The target is the putative serine carboxypeptidase CPVL from Multicrustacea, possibly a single domain of it.

Target sequence: MNLKGMAIGDGLCDPISMTDYGDFLYQLGLLDQQGRTYFKEQGQLVIKYIQNKEWAKAFKVFDTLLNGDTIGSKSYFYNVTGLSNYYNFLLQEEPKDLNYWEKYINDPKRRKEIHVGNLTFHDGKKVEAYLIEDVMKSVKPWIEEILKANNYKVLIYNGQLDIIIASPLTDNFINGLDFQYSDLLKNATRHIWRVDGEVAGYVREVPNFAQVLIRDAGHMVPYDQPKWAYKMITRFTLGKRII

Starting nanobody (both chains are numbered sequentially, with no antibody scheme): QVQLQESGGGLVQAGGSLRLSCAASGSIYRINIMGWYRQAPGKEREFVAGISSIGITEYADSVKGRFTISRDNAKNTVYLQMNSLKPEDTAVYYCAVQDMIYIPGLNIFIFTDSYWGQGTQVTVSS

The predicted pose of the binder on its target:
Amino acid sequence: MNLKGMAIGDGLCDPISMTDYGDFLYQLGLLDQQGRTYFKEQGQLVIKYIQNKEWAKAFKVFDTLLNGDTIGSKSYFYNVTGLSNYYNFLLQEEPKDLNYWEKYINDPKRRKEIHVGNLTFHDGKKVEAYLIEDVMKSVKPWIEEILKANNYKVLIYNGQLDIIIASPLTDNFINGLDFQYSDLLKNATRHIWRVDGEVAGYVREVPNFAQVLIRDAGHMVPYDQPKWAYKMITRFTLGKRII
Amino acid sequence: QVQLQESGGGLVQAGGSLRLSCAASGSIYRINIMGWYRQAPGKEREFVAGISSIGITEYADSVKGRFTISRDNAKNTVYLQMNSLKPEDTAVYYCAVQDMIYIPGLNIFIFTDSYWGQGTQVTVSS
Repeated sequence: MNLKGMAIGDGLCDPISMTDYGDFLYQLGLLDQQGRTYFKEQGQLVIKYIQNKEWAKAFKVFDTLLNGDTIGSKSYFYNVTGLSNYYNFLLQEEPKDLNYWEKYINDPKRRKEIHVGNLTFHDGKKVEAYLIEDVMKSVKPWIEEILKANNYKVLIYNGQLDIIIASPLTDNFINGLDFQYSDLLKNATRHIWRVDGEVAGYVREVPNFAQVLIRDAGHMVPYDQPKWAYKMITRFTLGKRII
Repeated sequence: QVQLQESGGGLVQAGGSLRLSCAASGSIYRINIMGWYRQAPGKEREFVAGISSIGITEYADSVKGRFTISRDNAKNTVYLQMNSLKPEDTAVYYCAVQDMIYIPGLNIFIFTDSYWGQGTQVTVSS
């Protein structure tokens, strides 16, 4: 299998630069001033653990703050908002058919090792176990290496409504990327992207990199907006500009 | 291993129509793009039309409104209906399949080089 490109949706690519949930959630009205301050303090603690390479501690603070997935208790976010869905701020709970959709889209007949630069993707539980400890590790140097080599195209996309990987966090990460088109990207026009007359999102593009925000989609963009997600990825894989 | 077989090329007068077919054999991912490219003598290969496994279509500007791409997922077959043919449409037409691998737990699409067919000649006489 010869890799030609990849698209990363709502990914925690550089946790150290992607911790400022407080202002985002405050502006949405999901936090009061006290909650905003607490998120900021916990974000600084996450940064401190990352800088000291204490990955498990960084993850525990992050998970306690927002997810609560692996610690078996309610997160701070749940306790102050009453929302159990951190994938879409318009929804109180996760959609009931999400698990079925994930099983459908996954193709077990084609499960193989997939190599992307230095990373190896495996199917099954082994991948999950490795990724838990690696969640708080940055892949920014790896993405920069791919972009500098200029052999592959990279697309980073985000659902507008995502909480767990909020679009301002992705924006902060992207604005810190160091590659040959970094300055061009910072000055690139943010185009309104339309599909069949409807506003699907917003796009910035340079020769080997695209940033797309998909409107009215949460963390699982292909689940929430399948038409727009597949239009985006189809154009990207064909070497066409998104716009 | 994926193999692609094109058919339906030939000689046609300007203004005429042709229908190309391409059948893929072997294992392809459930999510993929099938498409058509063409190469005229002395020119680079260029994109003509593509269709994803969920029915999203893309066309080159030069063929919009004249060509229609479609697919039969059960047969892994893609079709190109070419209407209002012009002499500049004369080329070898190649079928291609590109796998897209979606990893739901990671929200990642990975895509690869295309598999290519042998090509079929389309000649449009004036």

Every structure here is a prediction, and every statement about binding is inferred from those structures rather than measured.

The first variant is p.Ile31Met/p.Gln98Ser/p.Phe111Gln. In CDR1, Ile31 touches target Ile105. In CDR3, Gln98 rests on target Thr237, while Phe111 hydrogen-bonds through its backbone to target Lys4 and Gly5 and packs near Phe236. Predicted binding is essentially unchanged, so the start remains the running best. Met31 adds target Tyr230, Ser98 only grazes Thr237, and Gln111 keeps the Gly5 bond and gains one to the Thr237 backbone. New contacts may be offsetting the lost aromatic packing.

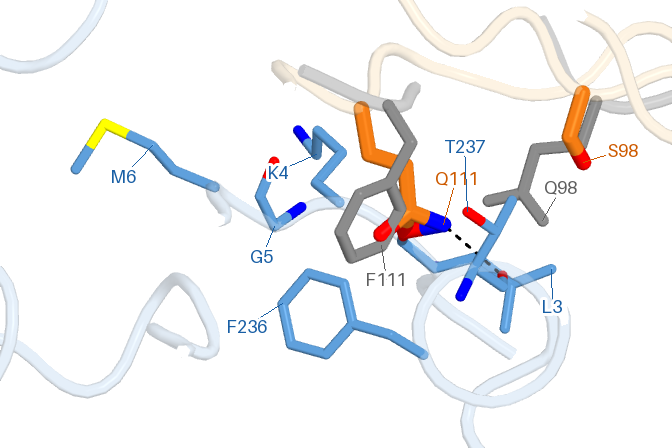
Close-up of p.Phe111Gln/p.Gln98Ser by target Lys4, Gly5 and Thr237, with old side chains gray, new ones orange and target residues blue. The close-ups each come from a single predicted structure, whose polar contacts are dashed; a bond that most other predictions lack is treated as absent in the text.

Next is p.Ile103Phe/p.Thr112Gly, both in CDR3, where Ile103 touches target Phe121 and Thr112 lies against target Met1 and Asn2. The pair is predicted to boost binding and becomes the running best. Phe103 reaches target Arg110, Val127 and Glu128, while Gly112 makes little contact. The ring's broader surface is a plausible explanation, though neither replacement is tested alone.

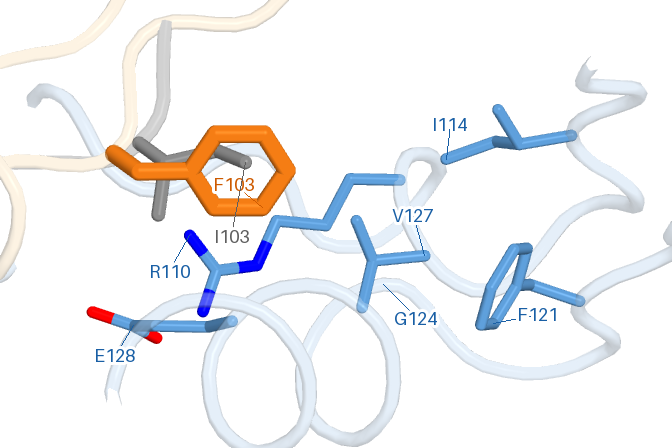
Position 103 in p.Ile103Phe, with target Arg110, Phe121, Val127 and Glu128.

In p.Met100Phe/p.Asp113Val, CDR3 gives up a methionine packed against target Ile233 and Thr237, and an aspartate salt-bridged to target Lys4. The calculation strongly disfavors this. Phe100 keeps the same partners, and Val113 retains a backbone bond to target Asn2 but cannot pair with the lysine. Losing that charge pair may be costly, or the rigid ring may sit poorly against the helix.

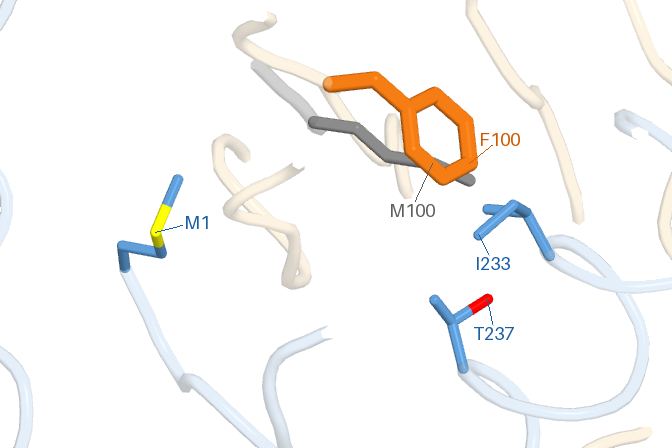
The p.Met100Phe replacement beside target Ile233 and Thr237.

The variant p.Ile56Leu/p.Thr57Ser/p.Gly105Gln alters two CDR2 residues and a CDR3 glycine with no stable target contact. Ile56 lies across target Lys227, Tyr230 and Lys231, and the Thr57 backbone bonds to Lys231. It scores far below the running best. Leu56 keeps only Tyr230, Ser57 loses the bond, and Gln105 finds no lasting partner. CDR2 probably fits the helix less closely, and the glycine may also have helped CDR3 turn.

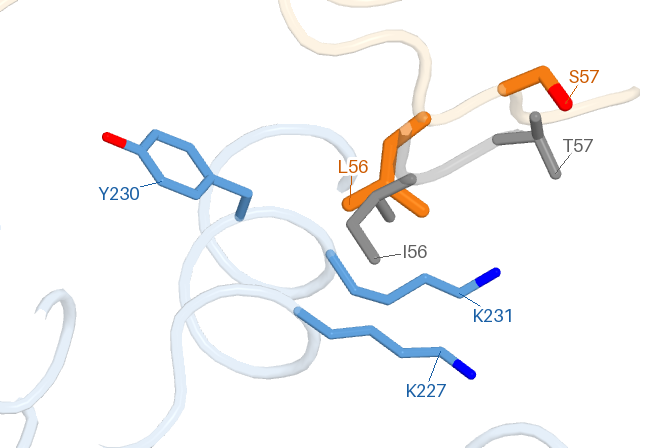
CDR2 replacements p.Ile56Leu/p.Thr57Ser with target Lys227, Tyr230 and Lys231.

With p.Phe103Met/p.Gly112Val, the changes fall on the ring touching target Arg110, Val127 and Glu128 and the glycine skimming the target's N-terminus. The predicted effect is negative. Met103 holds only Val127, and although Val112 packs against target Met1 and Asn2, binder Ile110 loses target Met1 and Leu3. A flexible methionine may cover this patch less well than a ring.

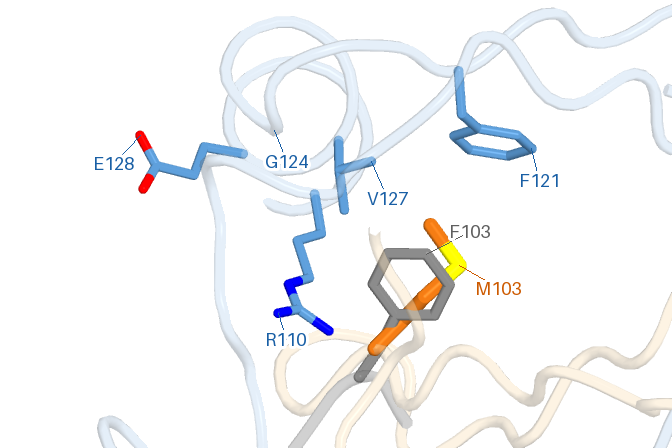
Position 103 in p.Phe103Met, near target Arg110, Val127 and Glu128.

Then comes p.Tyr29Ala/p.Ile33Phe/p.Gly112Ala. In CDR1, Tyr29 contacts target Met1, Asp107, Lys109 and Arg110, and Ile33 sits on target Thr234 and Thr237; Gly112 has only glancing contacts. This set is predicted to weaken binding. Ala29 loses nearly everything, Phe33 trades Thr237 for target Leu238, and Ala112 touches Met1. Binder Met100 also leaves Thr237, so the bulkier Phe33 may be disturbing the fit along this helix.

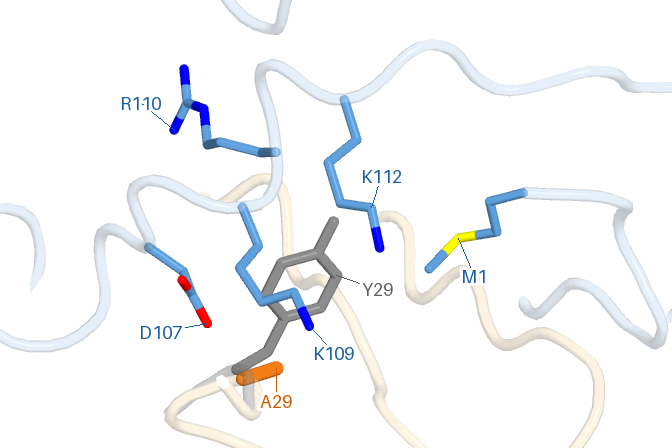
The p.Tyr29Ala replacement with target Met1, Asp107, Lys109 and Arg110.

In p.Ile31Leu/p.Asn107Gln/p.Phe109Met, Ile31 starts on target Ile105. CDR3's Asn107 hydrogen-bonds to target Gly9, Tyr157 and His219, and Phe109 packs among target Ala7, Tyr157, Pro222 and Ile233. The variant scores level with the running best and is not kept. Leu31 has no consistent contact and both CDR3 positions lose Tyr157, but their backbone bonds to Gly9 and Ala7 survive. Those bonds may matter more than the exact side chains.

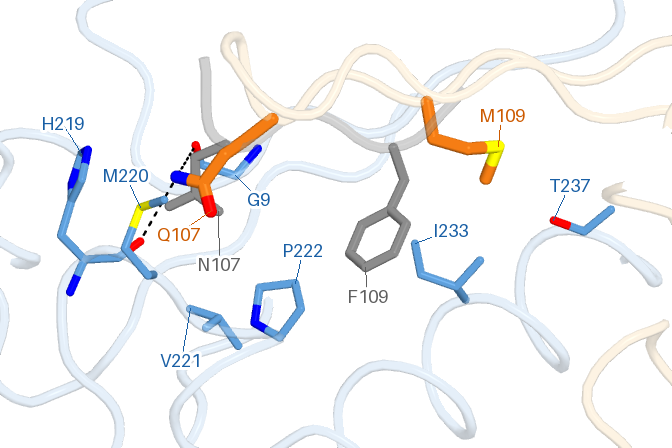
View of p.Asn107Gln/p.Phe109Met among target Gly9, His219, Pro222 and Ile233.

The variant p.Tyr29Glu/p.Ile54Met/p.Phe111Leu replaces the tyrosine by target Asp107 and Arg110, a CDR2 isoleucine on target Tyr230, and the ring spanning target Lys4, Gly5, Phe236 and Thr237. The calculation is indifferent, and the running best stands. The nanobody shifts position, Glu29 disengages, Met54 stays on Tyr230, and Leu111 keeps the ring's packing partners. Neither aromatic residue appears essential in this combination.

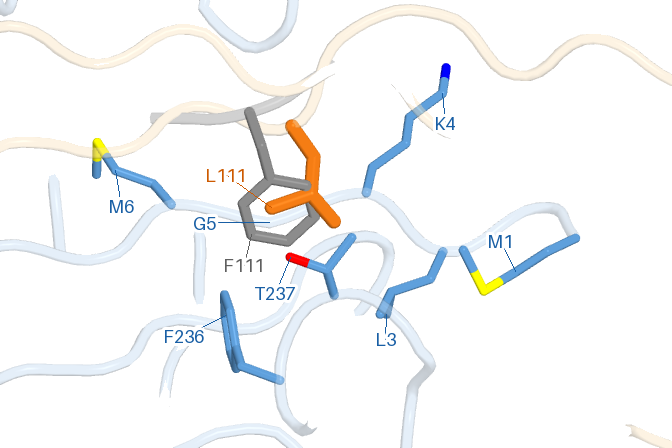
Position 111 in p.Phe111Leu, with target Lys4, Gly5, Phe236 and Thr237.

For p.Ile54Phe/p.Ile101Thr/p.Gly112Thr, the starting contacts are Ile54 on target Tyr230, CDR3's Ile101 on target Met1, Arg110 and Ile114, and Gly112 brushing the target's N-terminus. The calculation favors this set, making it the running best. Phe54 stays on Tyr230, Thr101 keeps only Arg110, and the restored Thr112 touches Met1. Binder Ser52 gains a hydrogen bond to target Thr234, which binder Ile56 now touches too. CDR2 may be better seated, but no single replacement can be credited.

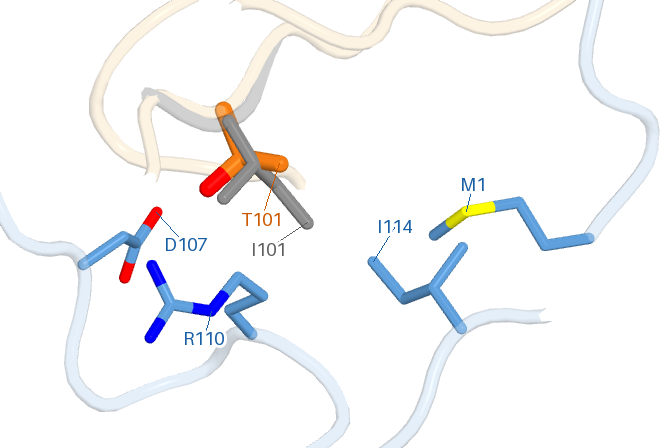
The p.Ile101Thr replacement near target Met1, Arg110 and Ile114.

Next, p.Arg30His/p.Ser52Asn changes a CDR1 arginine that bonds to the backbone of target Tyr104 and Asn106, and the CDR2 serine bonded to and packed against target Thr234. It is predicted to diminish binding sharply. His30 keeps Tyr104 and adds a bond to target Asp107 but loses Asn106. Asn52 still bonds to Thr234, though both it and binder Ile56 stop packing there. The larger amide may be loosening CDR2, but these modest changes don't fully explain the drop.

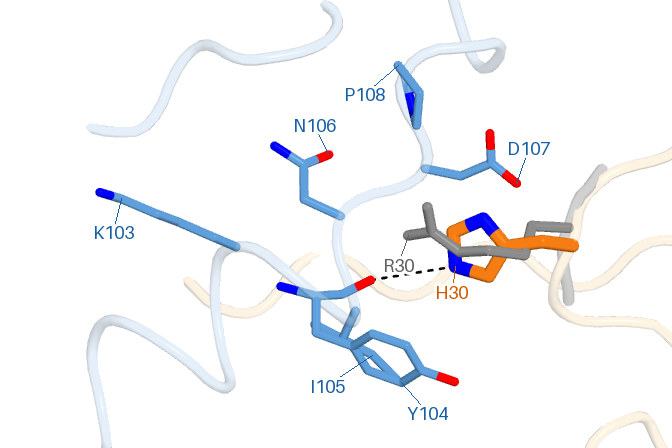
Position 30 in p.Arg30His, beside target Tyr104, Asn106 and Asp107.

In p.Phe54Met/p.Tyr102Leu/p.Asp113Trp, Phe54 starts on target Tyr230, CDR3's Tyr102 among target Trp101, Ile105 and Pro222, and Asp113 paired with target Lys4. The predicted effect is strongly negative. No reliable binding arrangement emerges, so there are no new contacts to interpret. Met54 was tolerated in an earlier combination, which points tentatively to the lost tyrosine packing or the lost salt bridge.

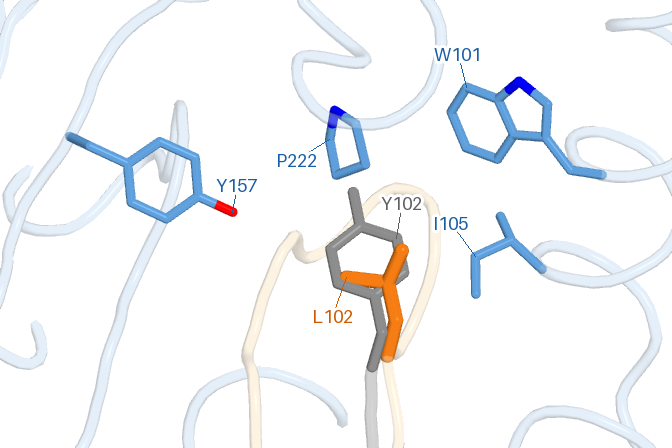
The site of p.Tyr102Leu, with target Trp101, Ile105, Tyr157 and Pro222.

The single replacement p.Ile110Leu concerns a CDR3 residue touching target Leu3 and Phe121. It is predicted to strengthen binding and is carried forward. Leu110 keeps Leu3 and exchanges Phe121 for target Met6 and Ile114. Since size and hydrophobicity hardly change, shape is the likely reason: leucine branches farther from the backbone and may fit this nonpolar patch better.

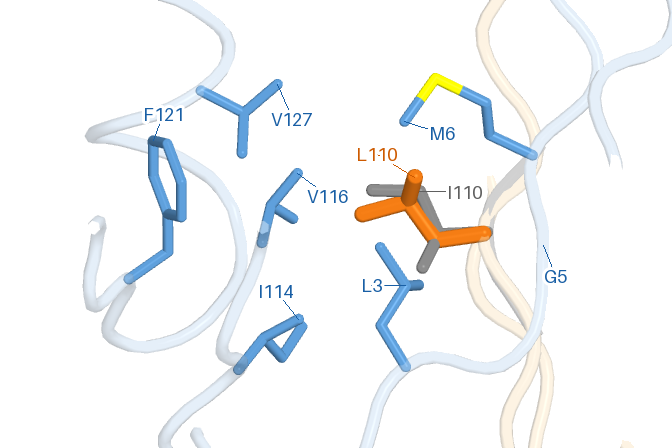
The p.Ile110Leu replacement among target Leu3, Met6, Ile114 and Phe121.

With p.Gln98Tyr, the residue replaced packs against target Thr237 and hydrogen-bonds to its backbone. This variant scores well below the running best. Tyr98 touches target Thr237 and Leu238 without that bond, binder Ser52 loses its bond to target Thr234, and binder Met100 leaves Thr237. Serine was tolerated here in combination, so crowding by the ring seems likelier than a strict need for glutamine.

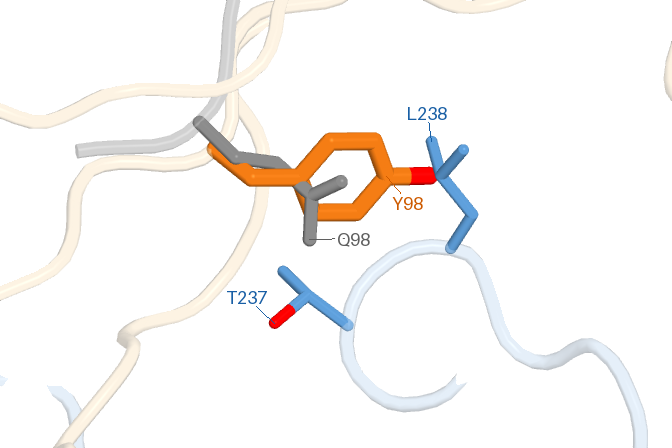
Position 98 in p.Gln98Tyr, against target Thr237 and Leu238.

In p.Ile33Gln, the original side chain rests on target Thr234, Thr237 and Leu238. Predicted binding weakens greatly, and the model cannot place the nanobody with confidence. A longer, polar side chain probably suits this patch of methyl groups poorly, since burying an amide is costly without hydrogen-bond partners.

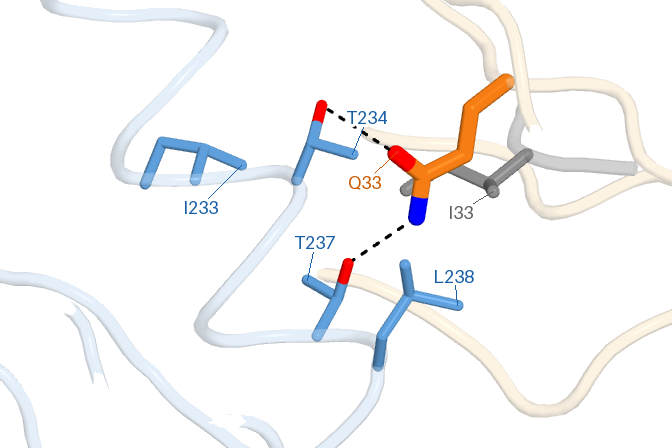
The site of p.Ile33Gln, with target Thr234, Thr237 and Leu238.

The variant p.Phe111Asn/p.Asp113Gln changes two residues whose backbones pair with the target's N-terminal segment: Phe111 with Lys4 and Gly5, and Asp113 with Asn2, its side chain lying against Lys4. It is heavily disfavored by the calculation. Asn111 touches only target Thr237, Gln113 just brushes target Met1, and those backbone bonds vanish. This end of CDR3 seems to peel away. Position 111 accepted glutamine and leucine in other combinations, so suspicion falls on the lost charge or on asparagine's shortness.

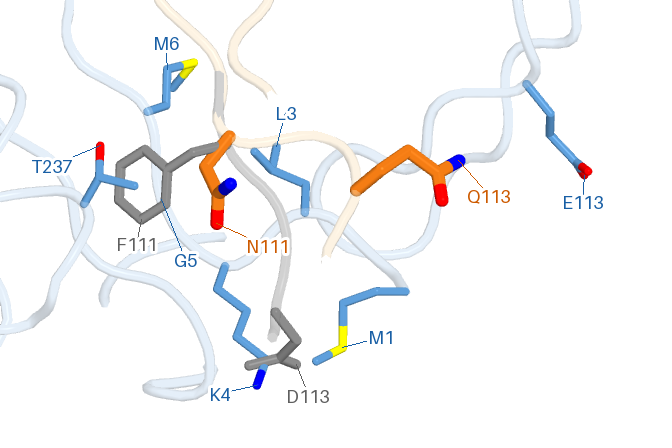
View of p.Phe111Asn/p.Asp113Gln near target Met1, Lys4, Gly5 and Thr237.

In p.Ile33Val/p.Met100Ile, Ile33 begins on target Thr234, Thr237 and Leu238, and Met100 on target Ile233 and Thr237. The predicted effect is positive, and this becomes the running best. Val33 retains all its partners, Ile100 keeps Thr237, and binder Phe54 now reaches Ile233. Compact, branched side chains may let the loops settle against the helix, although the two contributions cannot be separated.

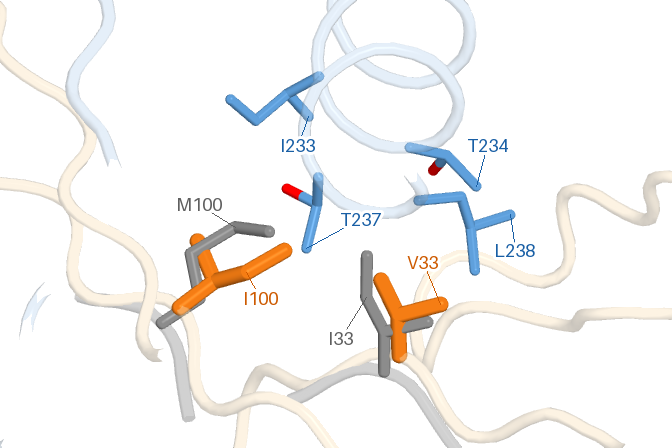
The p.Ile33Val/p.Met100Ile pair along target Ile233, Thr234, Thr237 and Leu238.

For p.Arg30Asn/p.Ile31Arg/p.Asn107Asp, Arg30 starts bonded to the backbone of target Tyr104, Ile31 on target Ile105, and Asn107 bonded to target Gly9, Tyr157 and His219. The set is predicted to diminish binding. Both CDR1 positions lose stable contact. Asp107 in the binder keeps Tyr157 and the backbone pairing with Gly9, but its side chain cannot donate hydrogen bonds to the Gly9 and His219 carbonyls. Either loss could account for the result.

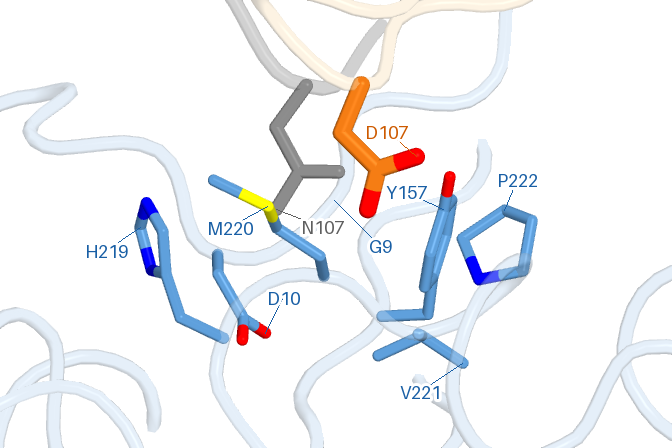
Position 107 in p.Asn107Asp, with target Gly9, Tyr157, His219 and Pro222.

The best design overall carries p.Ile33Val/p.Ile54Phe/p.Met100Ile/p.Ile101Thr/p.Ile103Phe/p.Ile110Leu, with position 112 back at threonine. It scores far above the start, and its interface is predicted with confidence.

Final sequence: QVQLQESGGGLVQAGGSLRLSCAASGSIYRINVMGWYRQAPGKEREFVAGISSFGITEYADSVKGRFTISRDNAKNTVYLQMNSLKPEDTAVYYCAVQDITYFPGLNIFLFTDSYWGQGTQVTVSS

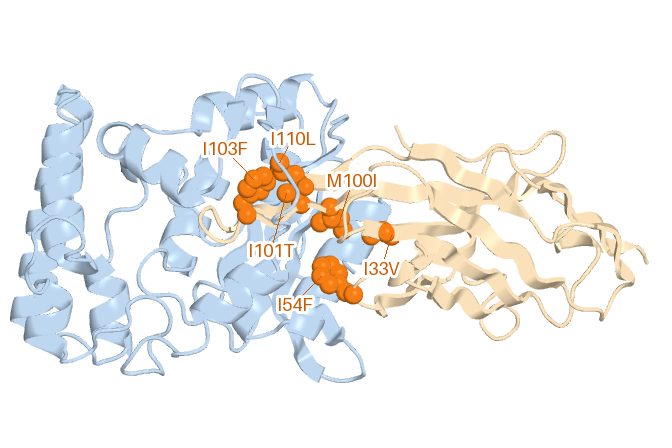
The whole final complex, with the target pale blue, the binder pale orange and side chains that differ from the start as orange spheres.

For this target, the predictions favor a CDR3 that runs alongside the N-terminal segment, with binder positions 107, 109, 111 and 113 pairing backbone to backbone with target Gly9, Ala7, Gly5, Lys4 and Asn2. Side chains at 107, 109 and 111 have some latitude, while leucine is preferred over isoleucine at 110. Asp113 is worth keeping near target Lys4: every variant that replaces it scores far lower, though each has other replacements too.

Against the target helix from Tyr230 to Leu238, the predictions favor compact nonpolar residues at binder positions 33 and 100, with Ser52, Phe54, Ile56 and Gln98 around them and Glu58, never varied, pairing with target Lys231 and Arg235. The best design also keeps Arg30 bonded to target Tyr104 and aromatic rings at 102 and 103. The clearest things to avoid are glutamine at 33 and tyrosine at 98, each strongly disfavored on its own. Rings at 33 or 100, and replacements that loosen CDR2 from the helix, are suspect on the weaker evidence of combined variants.